# Tuning a minibinder against a carboxypeptidase-like protein

The surface this binder covers is made mostly of loops, with some helix and a little strand, and it mixes charged, polar and aromatic side chains. It belongs to a D-alanyl-D-alanine carboxypeptidase-like protein, possibly one domain of it.

The target sequence: MTDWPSQAGVRSYFGEPGSAQATAGIVELAYPMKIAWDKKQIIKRFRCHAKVQAPIQRIFQKTLAHYGADGVAKLGLDIFGGCYNFRPMRGAKTWSMHAYGIAVDLDPENNQLKWGRDRARFAKPEYEAFWKIVEGEGALSLGRAKNYDWMHFQFARV

The starting 83-residue minibinder: MDISELLQSNYEDMDAYLAKVAKFARERGMSKKSARVLFMYLAEQYMADLLMANEDFSGEITEEDAEEIDQSFEAFYKKLLGQ

This is the structural model for those sequences.
């Protein structure tokens, strides 16, 4: 299991938020994904931090292998919300994990930020295998760790 | 303009930020349903940024707060999309 840094250590490990390294990785998706707000738009790749490209690719390869093409579509594991997102924020002392290119959001409409395990889609039992695949690469599910933001996994400990 | 440029907007002025999102949605011919999902996601990204900036945040946002936030963004995007 890869030992990714704490959130306090991400700058030291991954470099500056918004740096060239934060988008130097290209995930070639094992299955096509739909953009969450424009599901007619299909992507086959997205950018991420160079250091997390390989584990993200393996996560989606293993997800496809476990669920099959029909399964990933039925379960919304093919609905892409985002990965790299660099936003300057006045007064902020920390940066979003997305600013480092090390966080991935899936199916935000059905896994809204404030929803807990009683409501979030990805909290349901059929997603246990997906989260074990994610955690098998050392990544953290915010939903499983904190019971909010079930759309989100990241390569940093909280 | 692409989604990356939209997401890199400064949103300390929420009205200006939402006006940019509405302009983006109109230029793309986005349906009302699609624009709502985009607004909702962007609003949730803003809330996530605030949580990460506050080391003492317990993670407790009330259902009333969440409902009020959702209603505010719903009304705003309807106005901007010509509802």
């Amino acid at each position: 299991m890869t030992d990714w840094p704490s959130q306090a250590g991400v700058r030291s490990y991954f470099g500056e938020p918004g740096s060239a390294q934060a988008t130097a990785g290209i995930v070639e998706l094992a299955y096509p994904m739909k953009i969450a707000w424009d599901k007619k738009q299909i992507i086959k790749r997205f950018r991420c931090h160079a250091k997390v490209q390989a584990p993200i690719q393996r996560i989606f390869q293993k997800t496809l292998a476990h669920y099959g093409a029909d399964g990933v579509a039925k379960l919304g594991l093919d609905i892409f919300g985002g990965c790299y997102n660099f936003r300057p924020m006045r007064g902020a002392k920390t940066w979003s994990m997305h600013a480092y290119g090390i966080a991935v959001d899936l199916d935000p409409e059905n896994n809204q930020l404030k929803w807990g395990r009683d409501r979030a889609r990805f909290a349901k039992p059929e997603y246990e295998a997906f989260w074990k695949i994610v955690e098998g690469e050392g990544a953290l599910s915010l939903g499983r760790a904190k019971n909010y933001d079930w759309m989100h996994f990241q390569f940093a400990r909280v | 303009m692409d989604i990356s440029e939209l997401l890199q907007s400064n949103y300390e002025d929420m009205d200006a930020y939402l006006a940019k999102v509405a302009k983006f949605a109109r230029e793309r011919g986005m349906s009302k349903k699609s624009a709502r999902v985009l607004f909702m996601y962007l609003a949730e990204q803003y809330m996530a940024d605030l949580l990460m900036a506050n080391e003492d945040f317990s993670g407790e946002i009330t259902e009333e707060d969440a409902e009020e936030i959702d209603q505010s963004f719903e009304a705003f995007y309807k106005k901007l999309l010509g509802q």

All structures and binding outcomes here are computed, and none has been checked by experiment. Each design changes the template, meaning the best binder so far, and is compared with it. Changed residues are always the binder's, and the residues they touch are the target's.

## 1. Gln8Met, Val37Tyr and Gln45Glu

Gln8, in the first helix, rests on the target's Phe86. In the second helix, Val37 sits against Ala36, Trp37 and Glu109, while Gln45 hydrogen-bonds to Asp105 and, through its backbone, to Arg87. Are these changes likely to strengthen binding?

No, they probably weaken it, and no reliable bound structure emerges. Glu45 may be repelled by Asp105, or tyrosine may be too large for position 37.

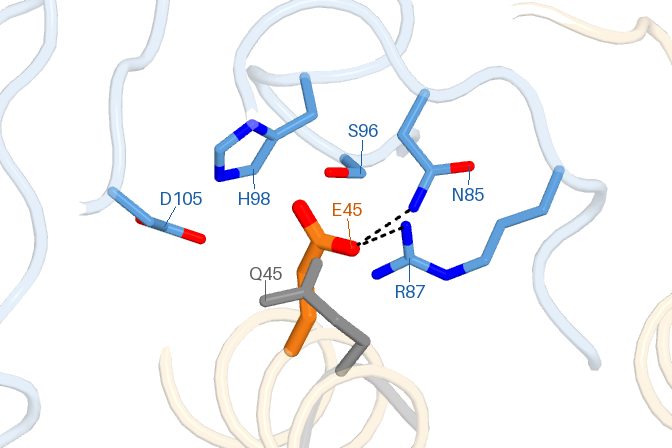
Gln45Glu near the target's Arg87, His98 and Asp105, with the old side chain gray, the new one orange and target residues blue. Each close-up shows one of several predicted models, with close polar atoms joined by dashes; a bond that most other predictions lack is treated as absent in the text.

## 2. Tyr46Asn and Ala53Asp

Both sit in the second helix, where Tyr46 has no lasting target contact and Ala53 grazes Met89 and Thr94. Does this pair damage the interface?

No, it likely benefits binding, and becomes the template. Asp53 lies against Ala92 and Lys93 and hydrogen-bonds to Thr94 and the backbone of Lys93 and Thr94. Asn46 only brushes Arg87, and the binder's Leu7 leaves Asn85. A short carboxylate suits exposed loop backbone, making Asp53 the plausible, though unisolated, contributor.

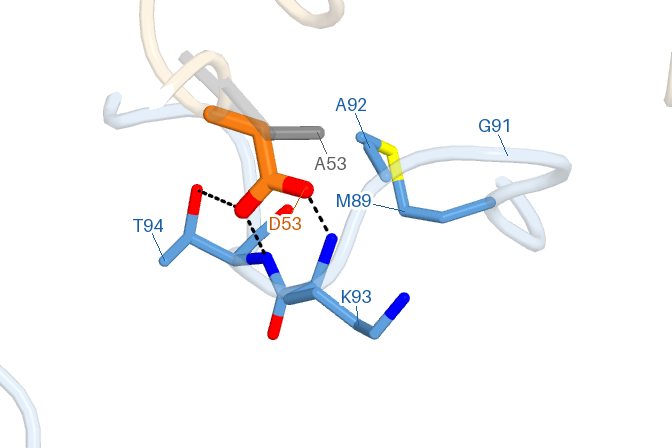
Ala53Asp beside the target's Ala92, Lys93 and Thr94.

## 3. Glu44Asp

Glu44, midway along the second helix, lies against Gln112 and Leu113 and hydrogen-bonds to the Leu113 backbone. What happens to binding when it is shortened?

It likely falls sharply, with no dependable placement on the target. Aspartate keeps the charge but has less reach, which may matter in this particular template.

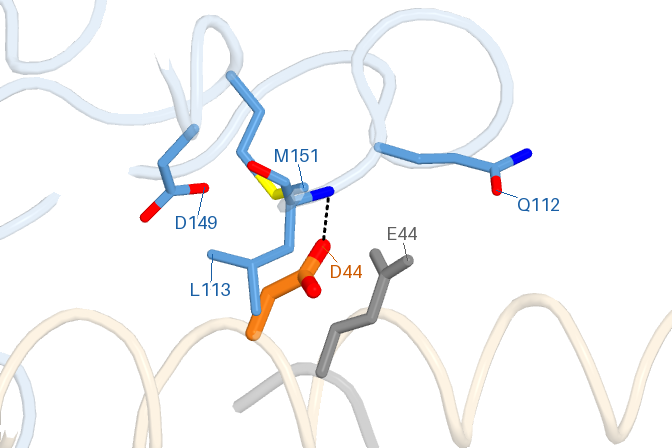
Glu44Asp near the target's Gln112, Leu113 and Met151.

## 4. Arg26Ile

Arg26, in the first helix, makes no consistent contact with the target. Is isoleucine here likely to strengthen binding?

No, it probably weakens it greatly, leaving the binder's position uncertain. Contacts don't explain this, though a branched, greasy residue might unsettle the binder's own fold.

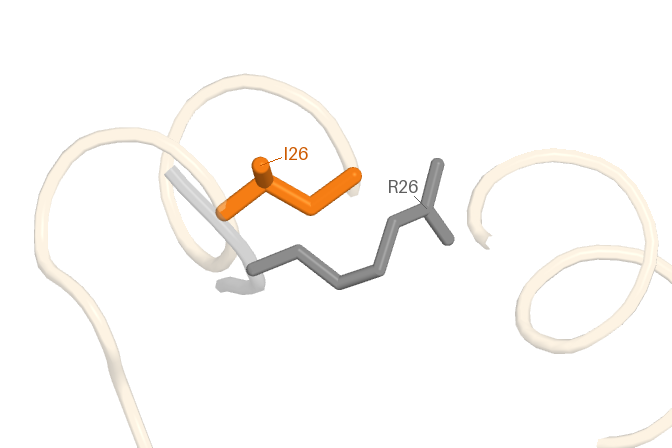
Arg26Ile, with no target residue close enough to draw.

## 5. Asp2Pro, Leu38Phe and Leu42Asn

Leu38, in the second helix, leans on the target's Trp37. Neither nearby Leu42 nor Asp2, at the start of the chain, holds a steady contact. Do these changes harm the interface?

No, binding likely improves greatly, and this is the new template. Phe38 stays on Trp37, Asn42 grazes Asn85, and Pro2 remains uninvolved. The binder shifts: Ile3 leaves Trp37, Met40 leaves Gln112, and Asp53 leans on Thr94 instead of Ala92. An aromatic ring may suit tryptophan better, but the credit belongs to the trio.

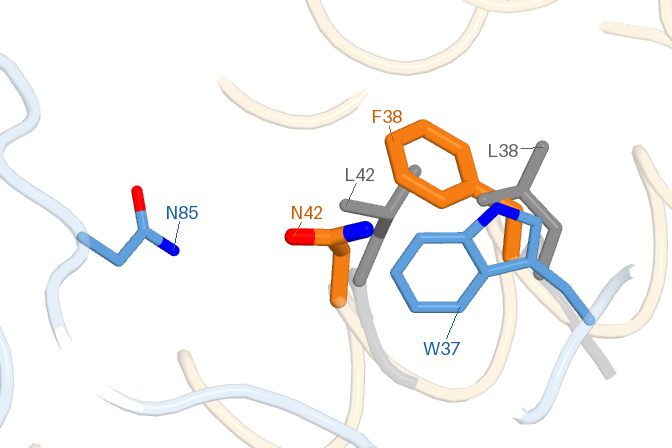
Leu38Phe and Leu42Asn with the target's Trp37 and Asn85.

## 6. Glu60Asn

Glu60, in the loop after the second helix, just reaches the target's Asn147. How does binding respond to asparagine?

It likely goes up, and the change joins the template. Asn60 hydrogen-bonds to Asn147, and its backbone pairs with that of Lys146. The shorter, neutral side chain may let the loop settle closer, outweighing the loss of Glu44's hydrogen bond to Leu113.

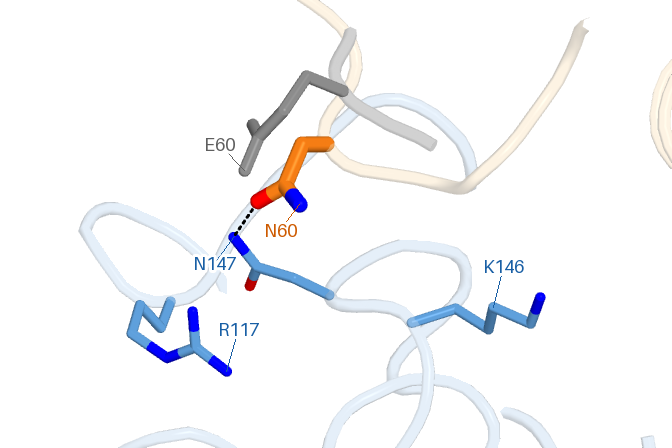
Glu60Asn beside the target's Lys146 and Asn147.

## 7. Phe38Met and Glu44Gln

Phe38 rests on the target's Trp37, and Glu44 on Gln112 and Leu113. Is this pair likely to strengthen binding?

No, it probably weakens it substantially. Met38 still touches Trp37, while Gln44 bonds to the Leu113 backbone but leaves Gln112. The binder's Asn10 gains contacts with Met89 and Arg90, but its Tyr17 loses Arg87, Val37 loses Glu109, and Tyr41 trades Gly81 for Ala36. Flexible methionine may brace the interface less well than a ring.

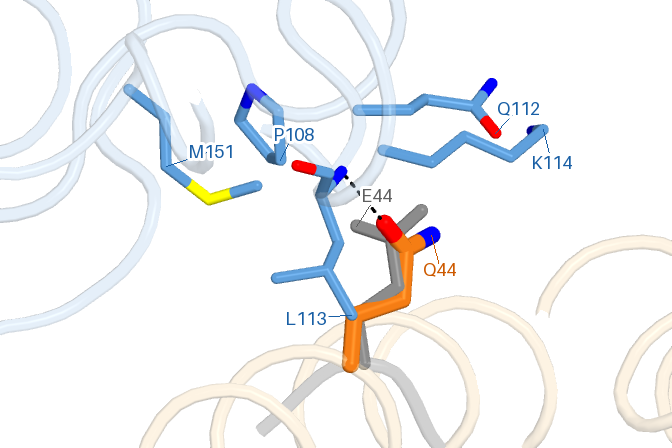
Glu44Gln near the target's Gln112 and Leu113.

## 8. Asp13Glu, Glu44Gln and Ser58Ala

Asp13, in the first helix, skims Arg90 and Gly91. Glu44 lies on Gln112 and Leu113, and Ser58, in a loop, brushes Lys146. Does this combination damage the interface?

Yes, binding likely suffers. Glu13 settles on Arg90 and Gln44 adds a bond to the Leu113 backbone, but Ala58 has no stable partner. Met52 leaves the target's Gln7, and Asn60 loses its backbone pairing with Lys146. Ser58 may help shape that loop, although Gln44, shared with the previous design, is also suspect.

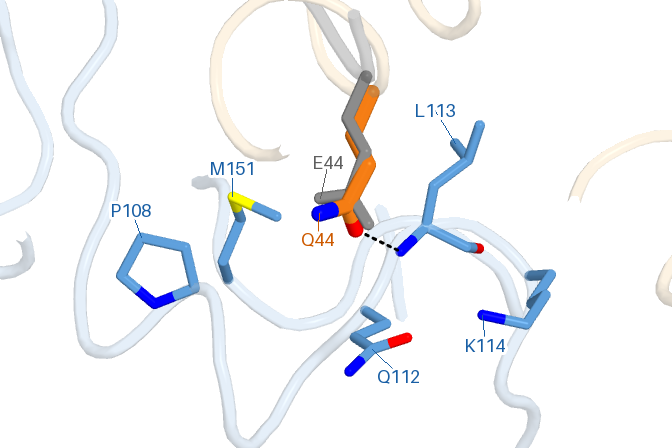
Glu44Gln with the target's Gln112, Leu113 and Lys114.

## 9. Asn60Leu and Ala66Phe

Asn60 bonds to Lys146 and Asn147, while Ala66, in the third helix, sits against Lys114. What happens to binding in this variant?

It likely drops steeply, and the model finds no convincing complex. Leucine's side chain cannot hydrogen-bond, and phenylalanine may crowd Lys114. Either could be responsible.

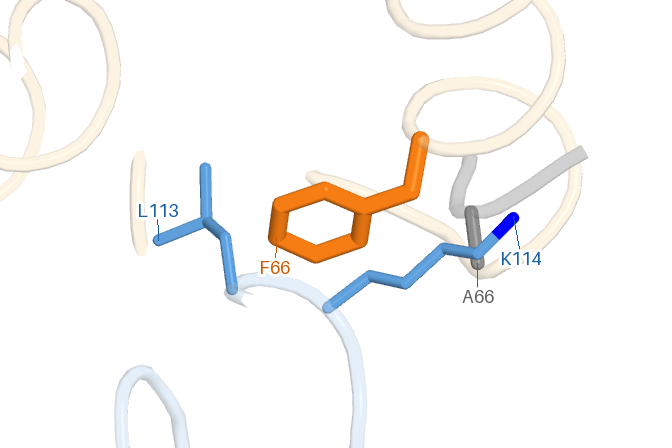
Ala66Phe near the target's Leu113 and Lys114.

## 10. Lys20Glu, Gln45Leu and Asp53Gly

Lys20, in the first helix, has no regular target partner. Gln45 now hydrogen-bonds to His98 and Asp105, and Asp53 to Thr94. Are these changes likely to tighten binding?

No, they probably weaken it severely, with no trustworthy bound structure. Glycine removes the side chain facing Thr94 and may loosen the helix, but the other changes cannot be ruled out.

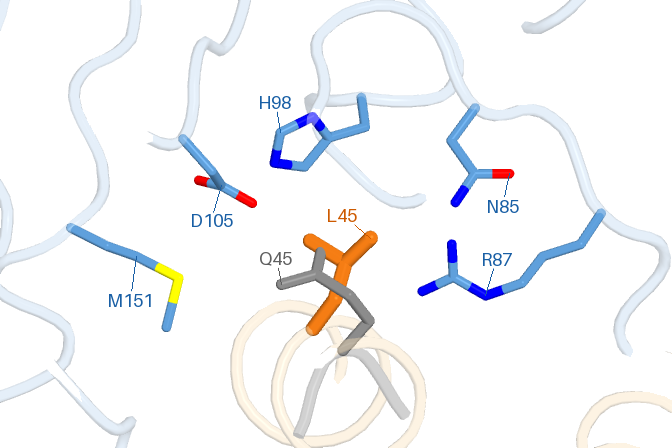
Gln45Leu near the target's Arg87, His98 and Asp105.

## 11. Tyr17Trp and Ser34Arg

Tyr17, in the first helix, lies against Arg87. Ser34, early in the second, hydrogen-bonds to the backbone of the target's Trp37. Does enlarging both hurt the interface?

Yes, binding likely suffers badly. Trp17 keeps Arg87, Arg34 rests on Trp37 and forms a salt bridge with Asp38, and Met52 picks up Gln154. The bond to Trp37's backbone disappears, however, and an exposed salt bridge may be a poor replacement.

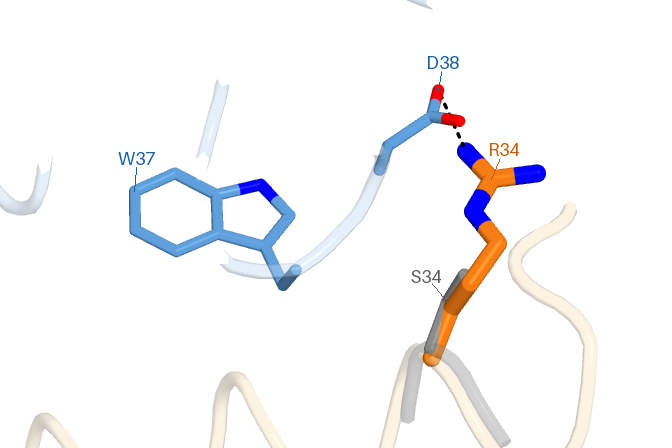
Ser34Arg beside the target's Trp37 and Asp38.

## 12. Asp49Thr

Asp49, in the second helix, touches the target's Ser96, and in the starting design it formed a salt bridge with Arg87. What does threonine do to binding?

It likely goes down a long way, and no clear bound arrangement is found. Threonine removes a negative charge near Arg87, and its branched side chain is a poor fit for helices. Both may contribute.

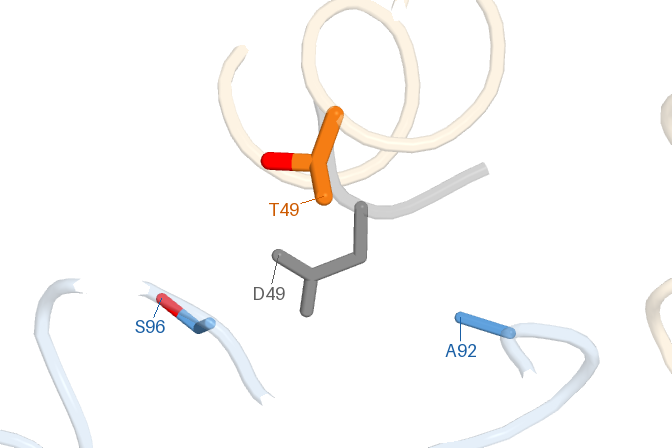
Asp49Thr, laid onto the earlier design's pose, near the target's Ala92 and Ser96.

## 13. Glu44Asp

In the current template, Glu44 touches Gln112 and Leu113 without a hydrogen bond. Is aspartate likely to strengthen binding now?

No, it is probably neutral, and the template stays. Asp44 leaves Gln112, bonds to the Leu113 backbone and touches Met151, while Asp53 sits less snugly on Thr94. This same change was very costly in design 3, so the intervening changes apparently let the shorter side chain fit.

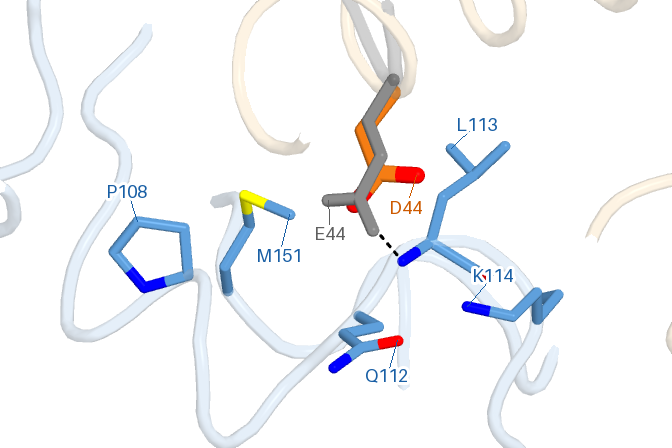
Glu44Asp with the target's Gln112, Leu113 and Met151.

## 14. Asn46Ala and Ala66Tyr

Asn46 has no persistent target contact, and Ala66 rests against Lys114. Does this pair damage the interface?

Yes, binding likely suffers heavily, and the binder cannot be placed with confidence. Both designs with a ring at position 66 fare this way, suggesting limited room, though each carries another change.

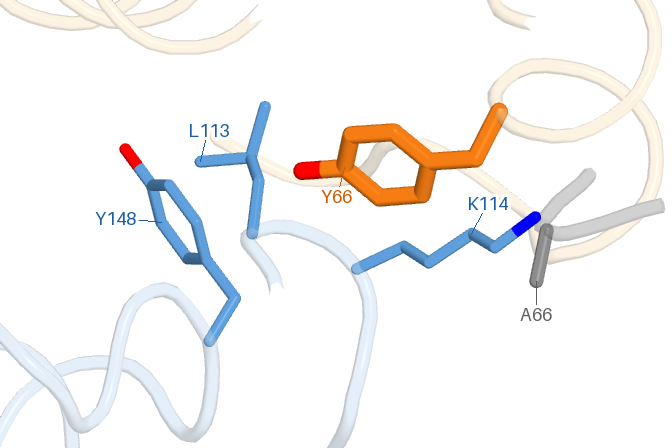
Ala66Tyr near the target's Leu113, Lys114 and Tyr148.

## 15. Glu44Asp, Gln45Leu and Met52Glu

Along the second helix, Glu44 touches Gln112 and Leu113, Gln45 bonds to His98 and Asp105, and Met52 rests on the target's Gln7. What happens to binding with all three changed?

It likely goes up, and the changes are kept. Asp44 again engages Leu113 and Met151, Leu45 trades the side-chain bonds for a backbone bond to Arg87, and Glu52 hydrogen-bonds to Gln7. Asp49 leaves Ser96, and Asp53 loosens against Thr94 while keeping its hydrogen bond. Since Asp44 alone was neutral, the gain probably involves Leu45 or Glu52. Leucine at 45 is evidently tolerable, at least in this company.

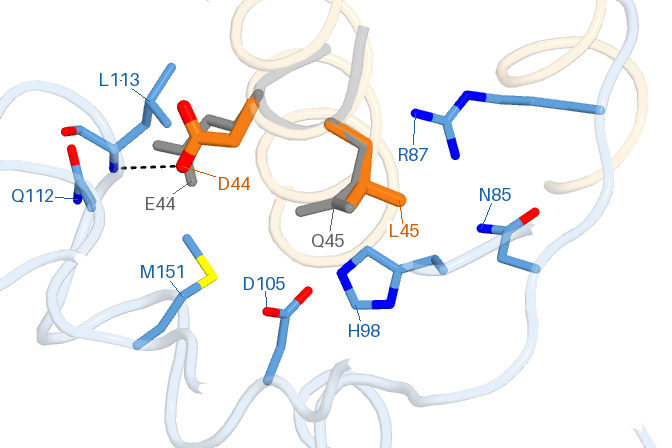
Glu44Asp and Gln45Leu with the target's Arg87, Asp105, Leu113 and Met151.

## What this target wants

Design 15 is the best overall, with a confidently modelled interface and far better predicted binding than the start. It carries Asp2Pro, Leu38Phe, Leu42Asn, Glu44Asp, Gln45Leu, Tyr46Asn, Met52Glu, Ala53Asp and Glu60Asn.

The final sequence: MPISELLQSNYEDMDAYLAKVAKFARERGMSKKSARVFFMYNADLNMADLLEDNEDFSGNITEEDAEEIDQSFEAFYKKLLGQ

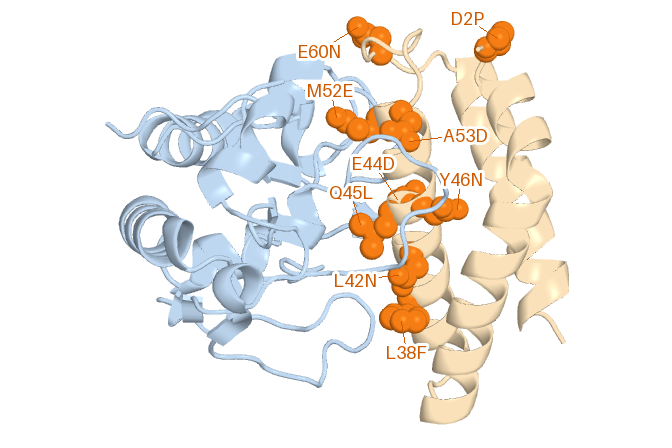
The final complex, with the target pale blue, the binder pale orange and side chains that differ from the start as orange spheres.

The predictions favor a binder built around its second helix. Met30, Val37, Phe38 and Tyr41 supply hydrophobic cover for the target's Trp37, and the small Ser34 bonds to its backbone. Tyr41, never varied, also hydrogen-bonds to Asp105.

Further along, they favor acidic side chains: Asp44 at Leu113, Asp49 in a salt bridge with Arg87, Glu52 at Gln7 and Asp53 at Lys93 and Thr94. Position 45 accepts glutamine or leucine, both uncharged. Beyond the helix, a short polar Asn60 holds Lys146 and Asn147, while Ile61, a small Ala66, Ile69 and an acidic Asp70 surround Lys114.

The models argue against threonine at 49 and isoleucine at 26. Less certainly, since these came with other changes, they discourage bulk at 34, 37 and 66, methionine at 38, glutamine at 44, glutamate at 45, glycine at 53 and leucine at 60. Even a conservative change deserves retesting whenever the template changes, as Glu44Asp shows.